Side-chain changes in a minibinder against Halobacterium salinarum transcription factor E

The target was the HTH TFE/IIEalpha-type domain of this protein: DDPVVQKYLHELVGPKGMPVAAAPPDGEVTDEELAERLGLELNDVRRALFILYENDLATYRRVRDEDSGWLTYLWTFQYENVP

The starting design was a 94-residue minibinder: PIDGLIPELERIFKEAKSPKDLIEKLVVFTFRLLKTMKENAGDPKAVKKLRKVAKATIKRIDQVLAMNKKLGKKPAIKMLEDLKEFLEEFLENH

Co-folded model of the target and the binder:
């Protein structure tokens, strides 16, 4: 909602990444869940998340399903780190 | 599908405009690969193809890690190492 913050985010993630950056969920989310909620292609969501991650605006943790051995990446937005 | 993955990986390296662009595309590609592995783990023919893709992707991740060691891009390095670790586990367990 802050115009300066929104301009910064737009420059960082570009027009395709801005829907991801503009609507951070409060908790943890998967890339697939974000893509579904936002109506975006999954690879566009992944690119945006990675760019945010490189800039300390998002982080992930890996959660392993011990029965199957598969990992899920759970993303959290860290907008307290906006310069 | 799976048959297009190695050509896509090679295209990423051929067409990347910068080291930053390359890393972004490789990360996105590798997440796609992880999902494809999960979805196809029960199909032996798919697993055989995915093992080849995993080996190729690990090689490319290692190249990027070596190229960026001096640059100190710690978040990208950590993510690439995490992704590589999963690919190695796939090869060990399948």
């Amino acid at each position: 909602d802050d115009p300066v913050v929104q301009k910064y985010l737009h420059e960082l993630v570009g027009p395709k990444g801005m829907p991801v950056a503009a609507a951070p969920p409060d908790g943890e989310v998967t890339d697939e869940e974000l893509a579904e909620r936002l109506g975006l292609e999954l690879n566009d969501v992944r690119r945006a998340l990675f760019i945010l991650y490189e800039n300390d605006l998002a982080t992930y943790r890996r959660v392993r399903d011990e029965d199957s051995g598969w990992l899920t990446y759970l993303w959290t937005f860290q907008y307290e780190n906006v310069p | 599908p799976i048959d297009g993955l190695i050509p896509e990986l090679e295209r990423i390296f051929k067409e990347a405009k910068s080291p930053k662009d390359l890393i972004e595309k490789l990360v996105v590609f590798t997440f796609r690969l992880l999902k494809t592995m999960k979805e196809n783990a029960g199909d032996p023919k798919a697993v055989k193809k995915l093992r080849k893709v995993a080996k190729a992707t690990i090689k490319r991740i290692d190249q990027v890690l070596a190229m960026n060691k001096k640059l100190g891009k710690k978040p990208a390095i950590k993510m690439l190492e995490d992704l590589k670790e999963f690919l190695e586990e796939f090869l060990e367990n399948h």

The site spanned a target helix carrying R46, R47, F50, Y53 and E54, and strands carrying Y60, R62, R64, W70, L71, Y73 and W75. It thus mixed aromatic surfaces with positively charged arginines, and the binder met it mainly through helices 2 and 4. All structures and binding effects described here were computed, and only experiments could confirm them.

1. The first step changed F86->E in binder helix 4, and the modelled interaction became much stronger. The phenylalanine had rested against target W70 and L71. The glutamate kept L71 and reached target Y73, both packing against it and forming a hydrogen bond, while binder A41 lost contact with W70. A carboxylate is a good partner for a tyrosine hydroxyl, which may explain the gain. The change was carried forward.

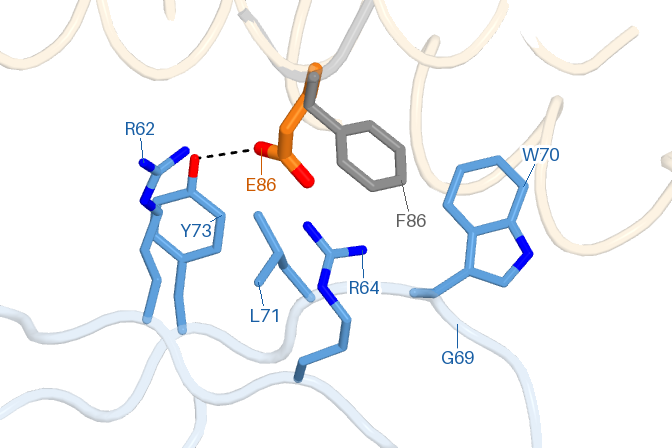
F86->E is shown with the old side chain in gray, the new one in orange and target residues, including W70, L71 and Y73, in blue. The close-ups each come from a single predicted structure, whose polar contacts are dashed; the text follows the consensus of the predictions, so the two can differ.

2. With V28->L in helix 2, the variant slightly outperformed the best design so far in silico. Valine had touched target N43, R46 and R47, whereas leucine touched only the arginines. Nearby, binder E24 settled against R47 and left target I51 and the like-charged E54, and binder I23 eased off target F50. Reduced charge repulsion may have supplied the small benefit. L28 was kept.

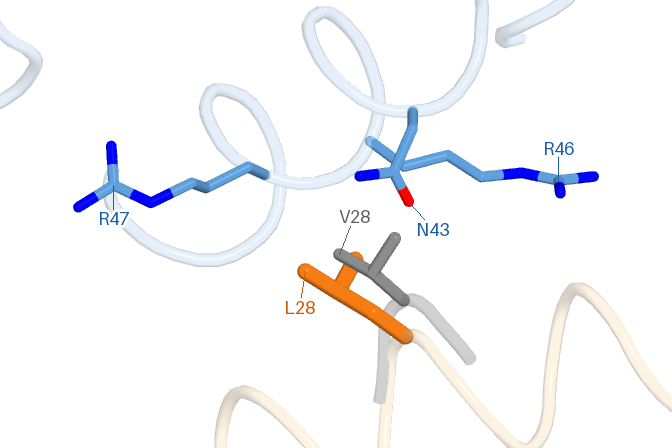
V28->L is shown beside target N43, R46 and R47.

3. Changing K25->S in helix 2 left the modelled interaction about as strong as before. Neither side chain made a lasting contact with the target, so the position probably mattered little to the interface, despite small shifts elsewhere. K25 stayed.

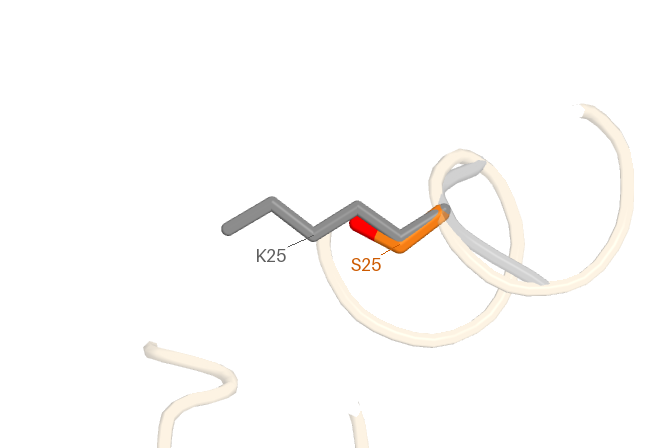
K25->S is shown with no target residue near enough to draw.

4. The combination D21->E/I23->T/R32->E, all in helix 2, was slightly superior by the score. Binder R32 had only grazed target R46, and reversing its charge produced a salt bridge. T23 made fuller contact with target F50, while position 21 stayed off the interface. In exchange, binder K35 lost target L42 and its salt bridge to target E32, and binder A76 drew back from F50. The new charge pair was a plausible contributor, but no change was tested alone. All three were carried forward.

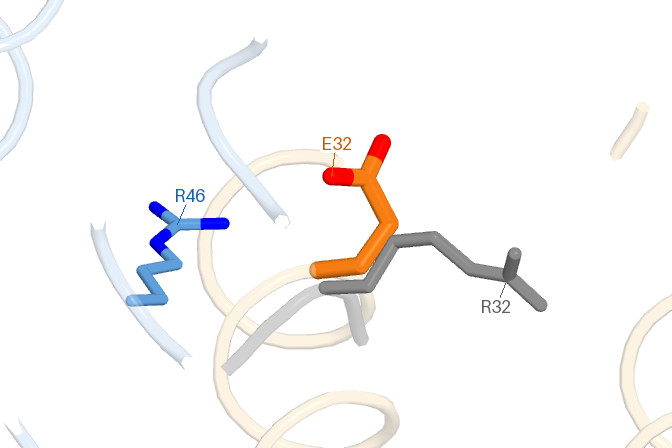
Binder R32->E is shown next to target R46.

5. Next came F31->D/L83->Y/E89->W, which underperformed the best design so far by a wide margin in silico. Binder position 31 lost target Y73 and placed a negative charge near the target's own D31. Binder Y83 leaned on Y73, but the hydrogen bond from binder E86 to that tyrosine disappeared. W89 traded a salt bridge with target R64 for contact with G69 and W70. Any of these effects could have hurt, and the set was dropped.

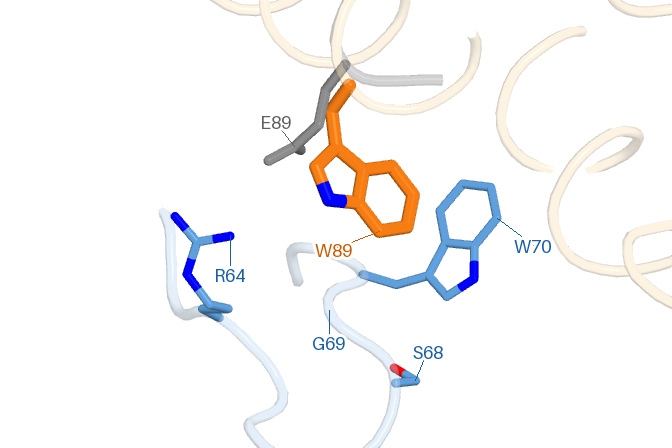
E89->W is shown among target R64, S68, G69 and W70.

6. On its own, E89->Q in helix 4 made the modelled interaction weaker. Glutamate had formed a salt bridge with target R64, and glutamine found no stable partner. Because the two side chains are similar in size, the loss pointed to the charge as the useful feature. E89 was retained.

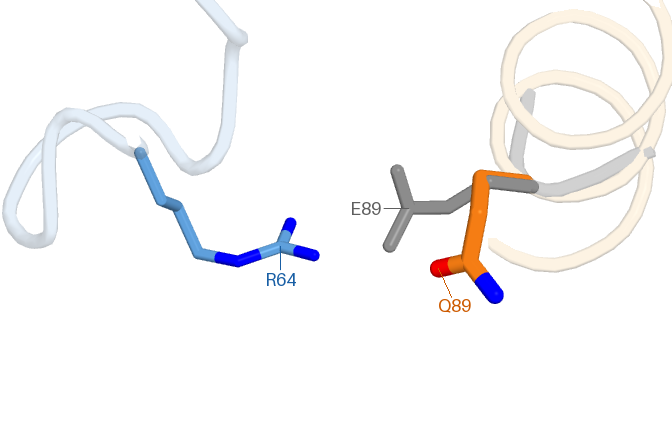
E89->Q is shown with target R64.

7. The set V27->I/L34->F/M79->L came out level with the best design so far by the score. Binder I27 still met target F50, and F34, like the leucine before it, only brushed target W70. In helix 4, L79 kept target F50, Y53 and Y60 but not W75. These hydrophobic replacements seemed tolerable together, although opposing effects could have cancelled. None was kept.

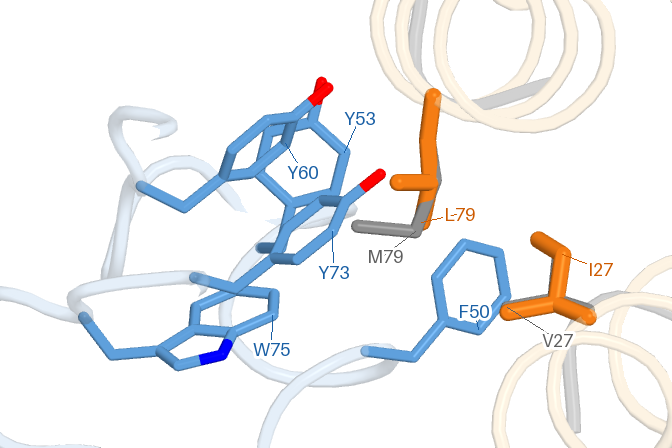
M79->L and V27->I are shown with target F50, Y53, Y60, Y73 and W75.

8. After L28->N/L83->W/E86->V, the design was far inferior by the score. Binder N28 hydrogen-bonded to target N43 and R46 but no longer lay against R47. W83 contacted target Y73, while V86 could not hydrogen-bond to that tyrosine and hardly reached the strands. Removing E86 was a likely cost in light of step 1, though the other changes may have shared the blame. The set was discarded.

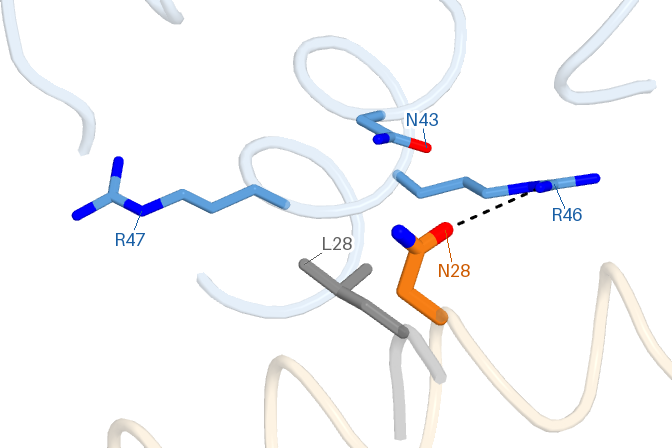
L28->N is shown alongside target N43, R46 and R47.

9. F31->L in helix 2 made no appreciable difference in silico. Leucine held the contact with target R46 and gave up Y73. Meanwhile, binder K20 gained a salt bridge to target E54, and binder K35 touched target L42. The aromatic ring appeared dispensable, perhaps because these contacts compensated. F31 remained.

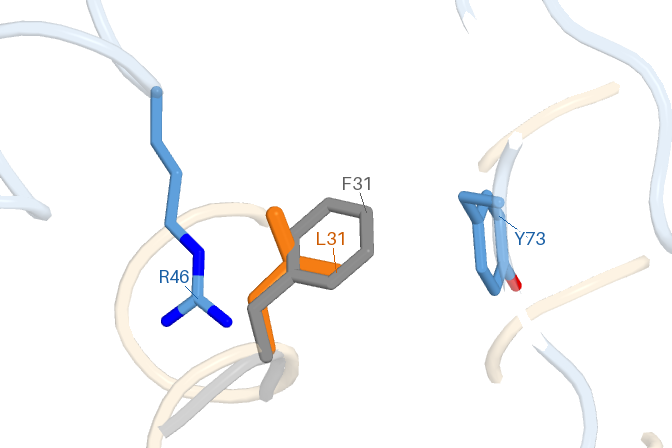
F31->L is shown with target R46 and Y73.

10. The charge reversal E24->R in helix 2 roughly matched the best design so far by the score. Glutamate had paired with target R47. Arginine paired with target E54 instead, while touching F50 and I51. With both charges available on this target helix, one salt bridge apparently substituted for the other. E24 stayed.

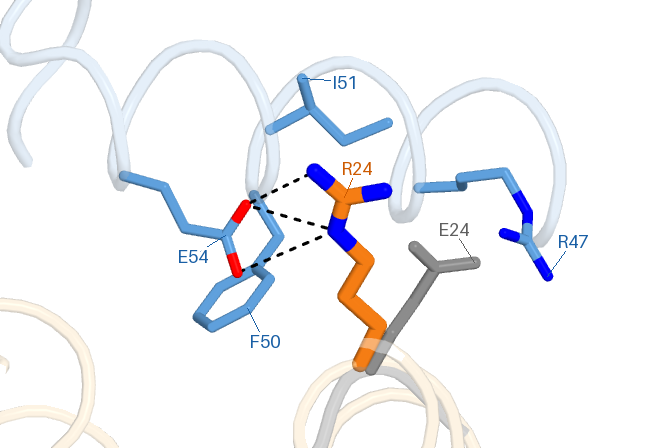
E24->R is shown near target R47, F50, I51 and E54.

11. With E24->Q/P75->K/M79->P, the modelled interaction got weaker. Binder Q24 exchanged the salt bridge to target R47 for a hydrogen bond to E54. K75 preserved the backbone hydrogen bond to target Y53 and added a salt bridge to D56. P79 lost target Y60 and W75. Proline covers less surface than methionine and can distort a helix, so it was a reasonable suspect, but its effect was not isolated. The changes were set aside.

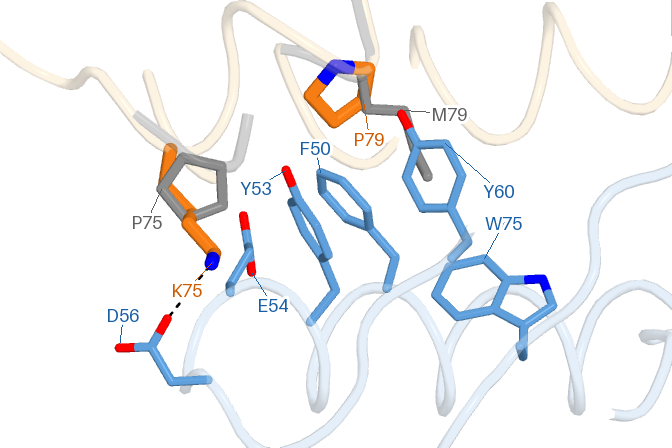
M79->P and P75->K are shown with target F50, Y53, E54, D56, Y60 and W75.

12. The single change M79->W underperformed heavily in silico. Tryptophan touched the same target residues as methionine: F50, Y53, Y60 and W75. Elsewhere, however, binder V27 lost F50 and binder F90 lost target W70. The local contacts did not explain the drop, but the bulky, rigid ring may have disturbed the wider fit. M79 was retained.

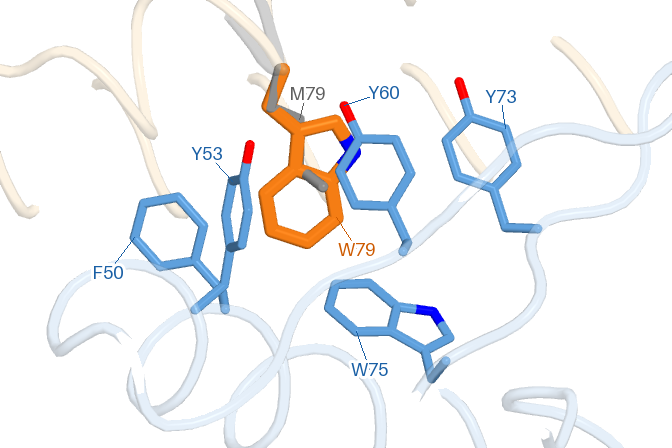
M79->W is shown among target F50, Y53, Y60, Y73 and W75.

13. F31->I/A76->Y/K78->H proved far inferior by the score. In helix 4, Y76 reached target F50 and hydrogen-bonded to E54, while H78 stayed at the fringe of the site. I31 lost target Y73, although the same loss had been tolerated with leucine. Binder E24 also lost its salt bridge to target R47 and came near the negative E54. Crowding by the tyrosine or the branched shape of isoleucine may have contributed. None of the changes was adopted.

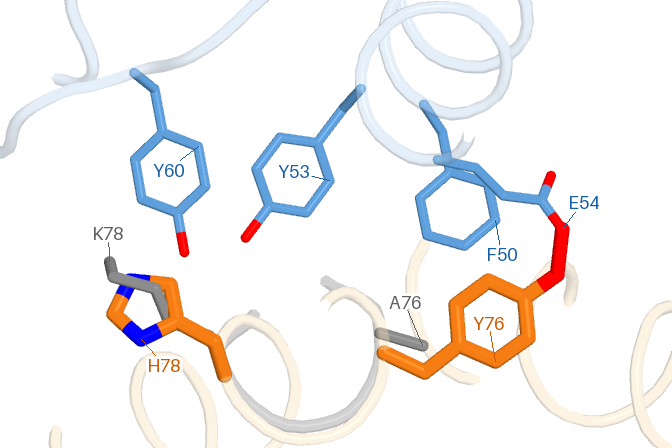
A76->Y and K78->H are shown beside target F50, Y53, E54 and Y60.

14. Introducing T23->W/L28->W/K78->W made the modelled interaction much weaker. Binder T23 had sat against target F50, L28 against target R46 and R47, and K78 just within reach of target Y53 and Y60. The variant could not be placed reliably on the target, so its contacts were unknown and excess bulk was only a possible explanation. It was dropped.

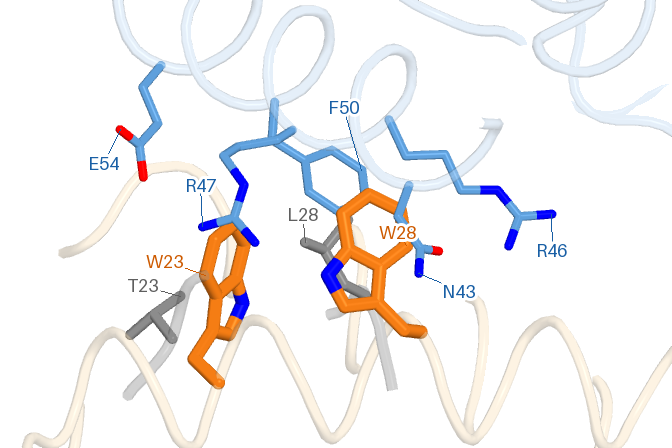
L28->W and T23->W are shown with target N43, R46, R47, F50 and E54.

The best design overall came from step 4 and carried D21->E/I23->T/V28->L/R32->E/F86->E. It far outperformed the start in silico, and its interface was predicted with confidence.

Its sequence was: PIDGLIPELERIFKEAKSPKELTEKLVLFTFELLKTMKENAGDPKAVKKLRKVAKATIKRIDQVLAMNKKLGKKPAIKMLEDLKEELEEFLENH

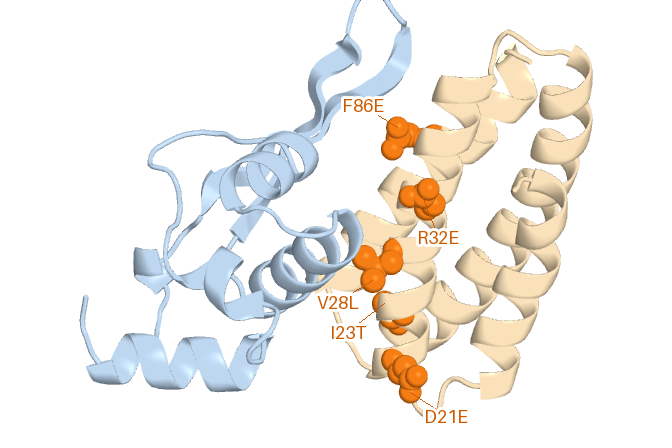
The final complex is shown with the target in pale blue, the binder in pale orange and the side chains that differ from the start as orange spheres.

Against this target, the predictions favored an acidic helix 4 facing the strands. The clearest evidence was for glutamate at binder position 86, hydrogen-bonded to target Y73, and at 89, paired with target R64. Binder D82 and E85 paired with target R62, and binder M37, K38 and F90 covered target W70, though none of these was varied.

Along the target helix, the predictions favored side chains of moderate size: binder T23, V27 and M79 around target F50, and leucine at 28 and phenylalanine or leucine at 31 against target R46, with binder E32 as a charge partner. Position 24 accepted either glutamate or arginine. The predictions argued against neutralizing E89 or placing tryptophan at 79. Less certainly, because the changes came in groups, they also disfavored proline at 79, aspartate at 31 and large aromatics at 23, 28, 76, 78 or 83.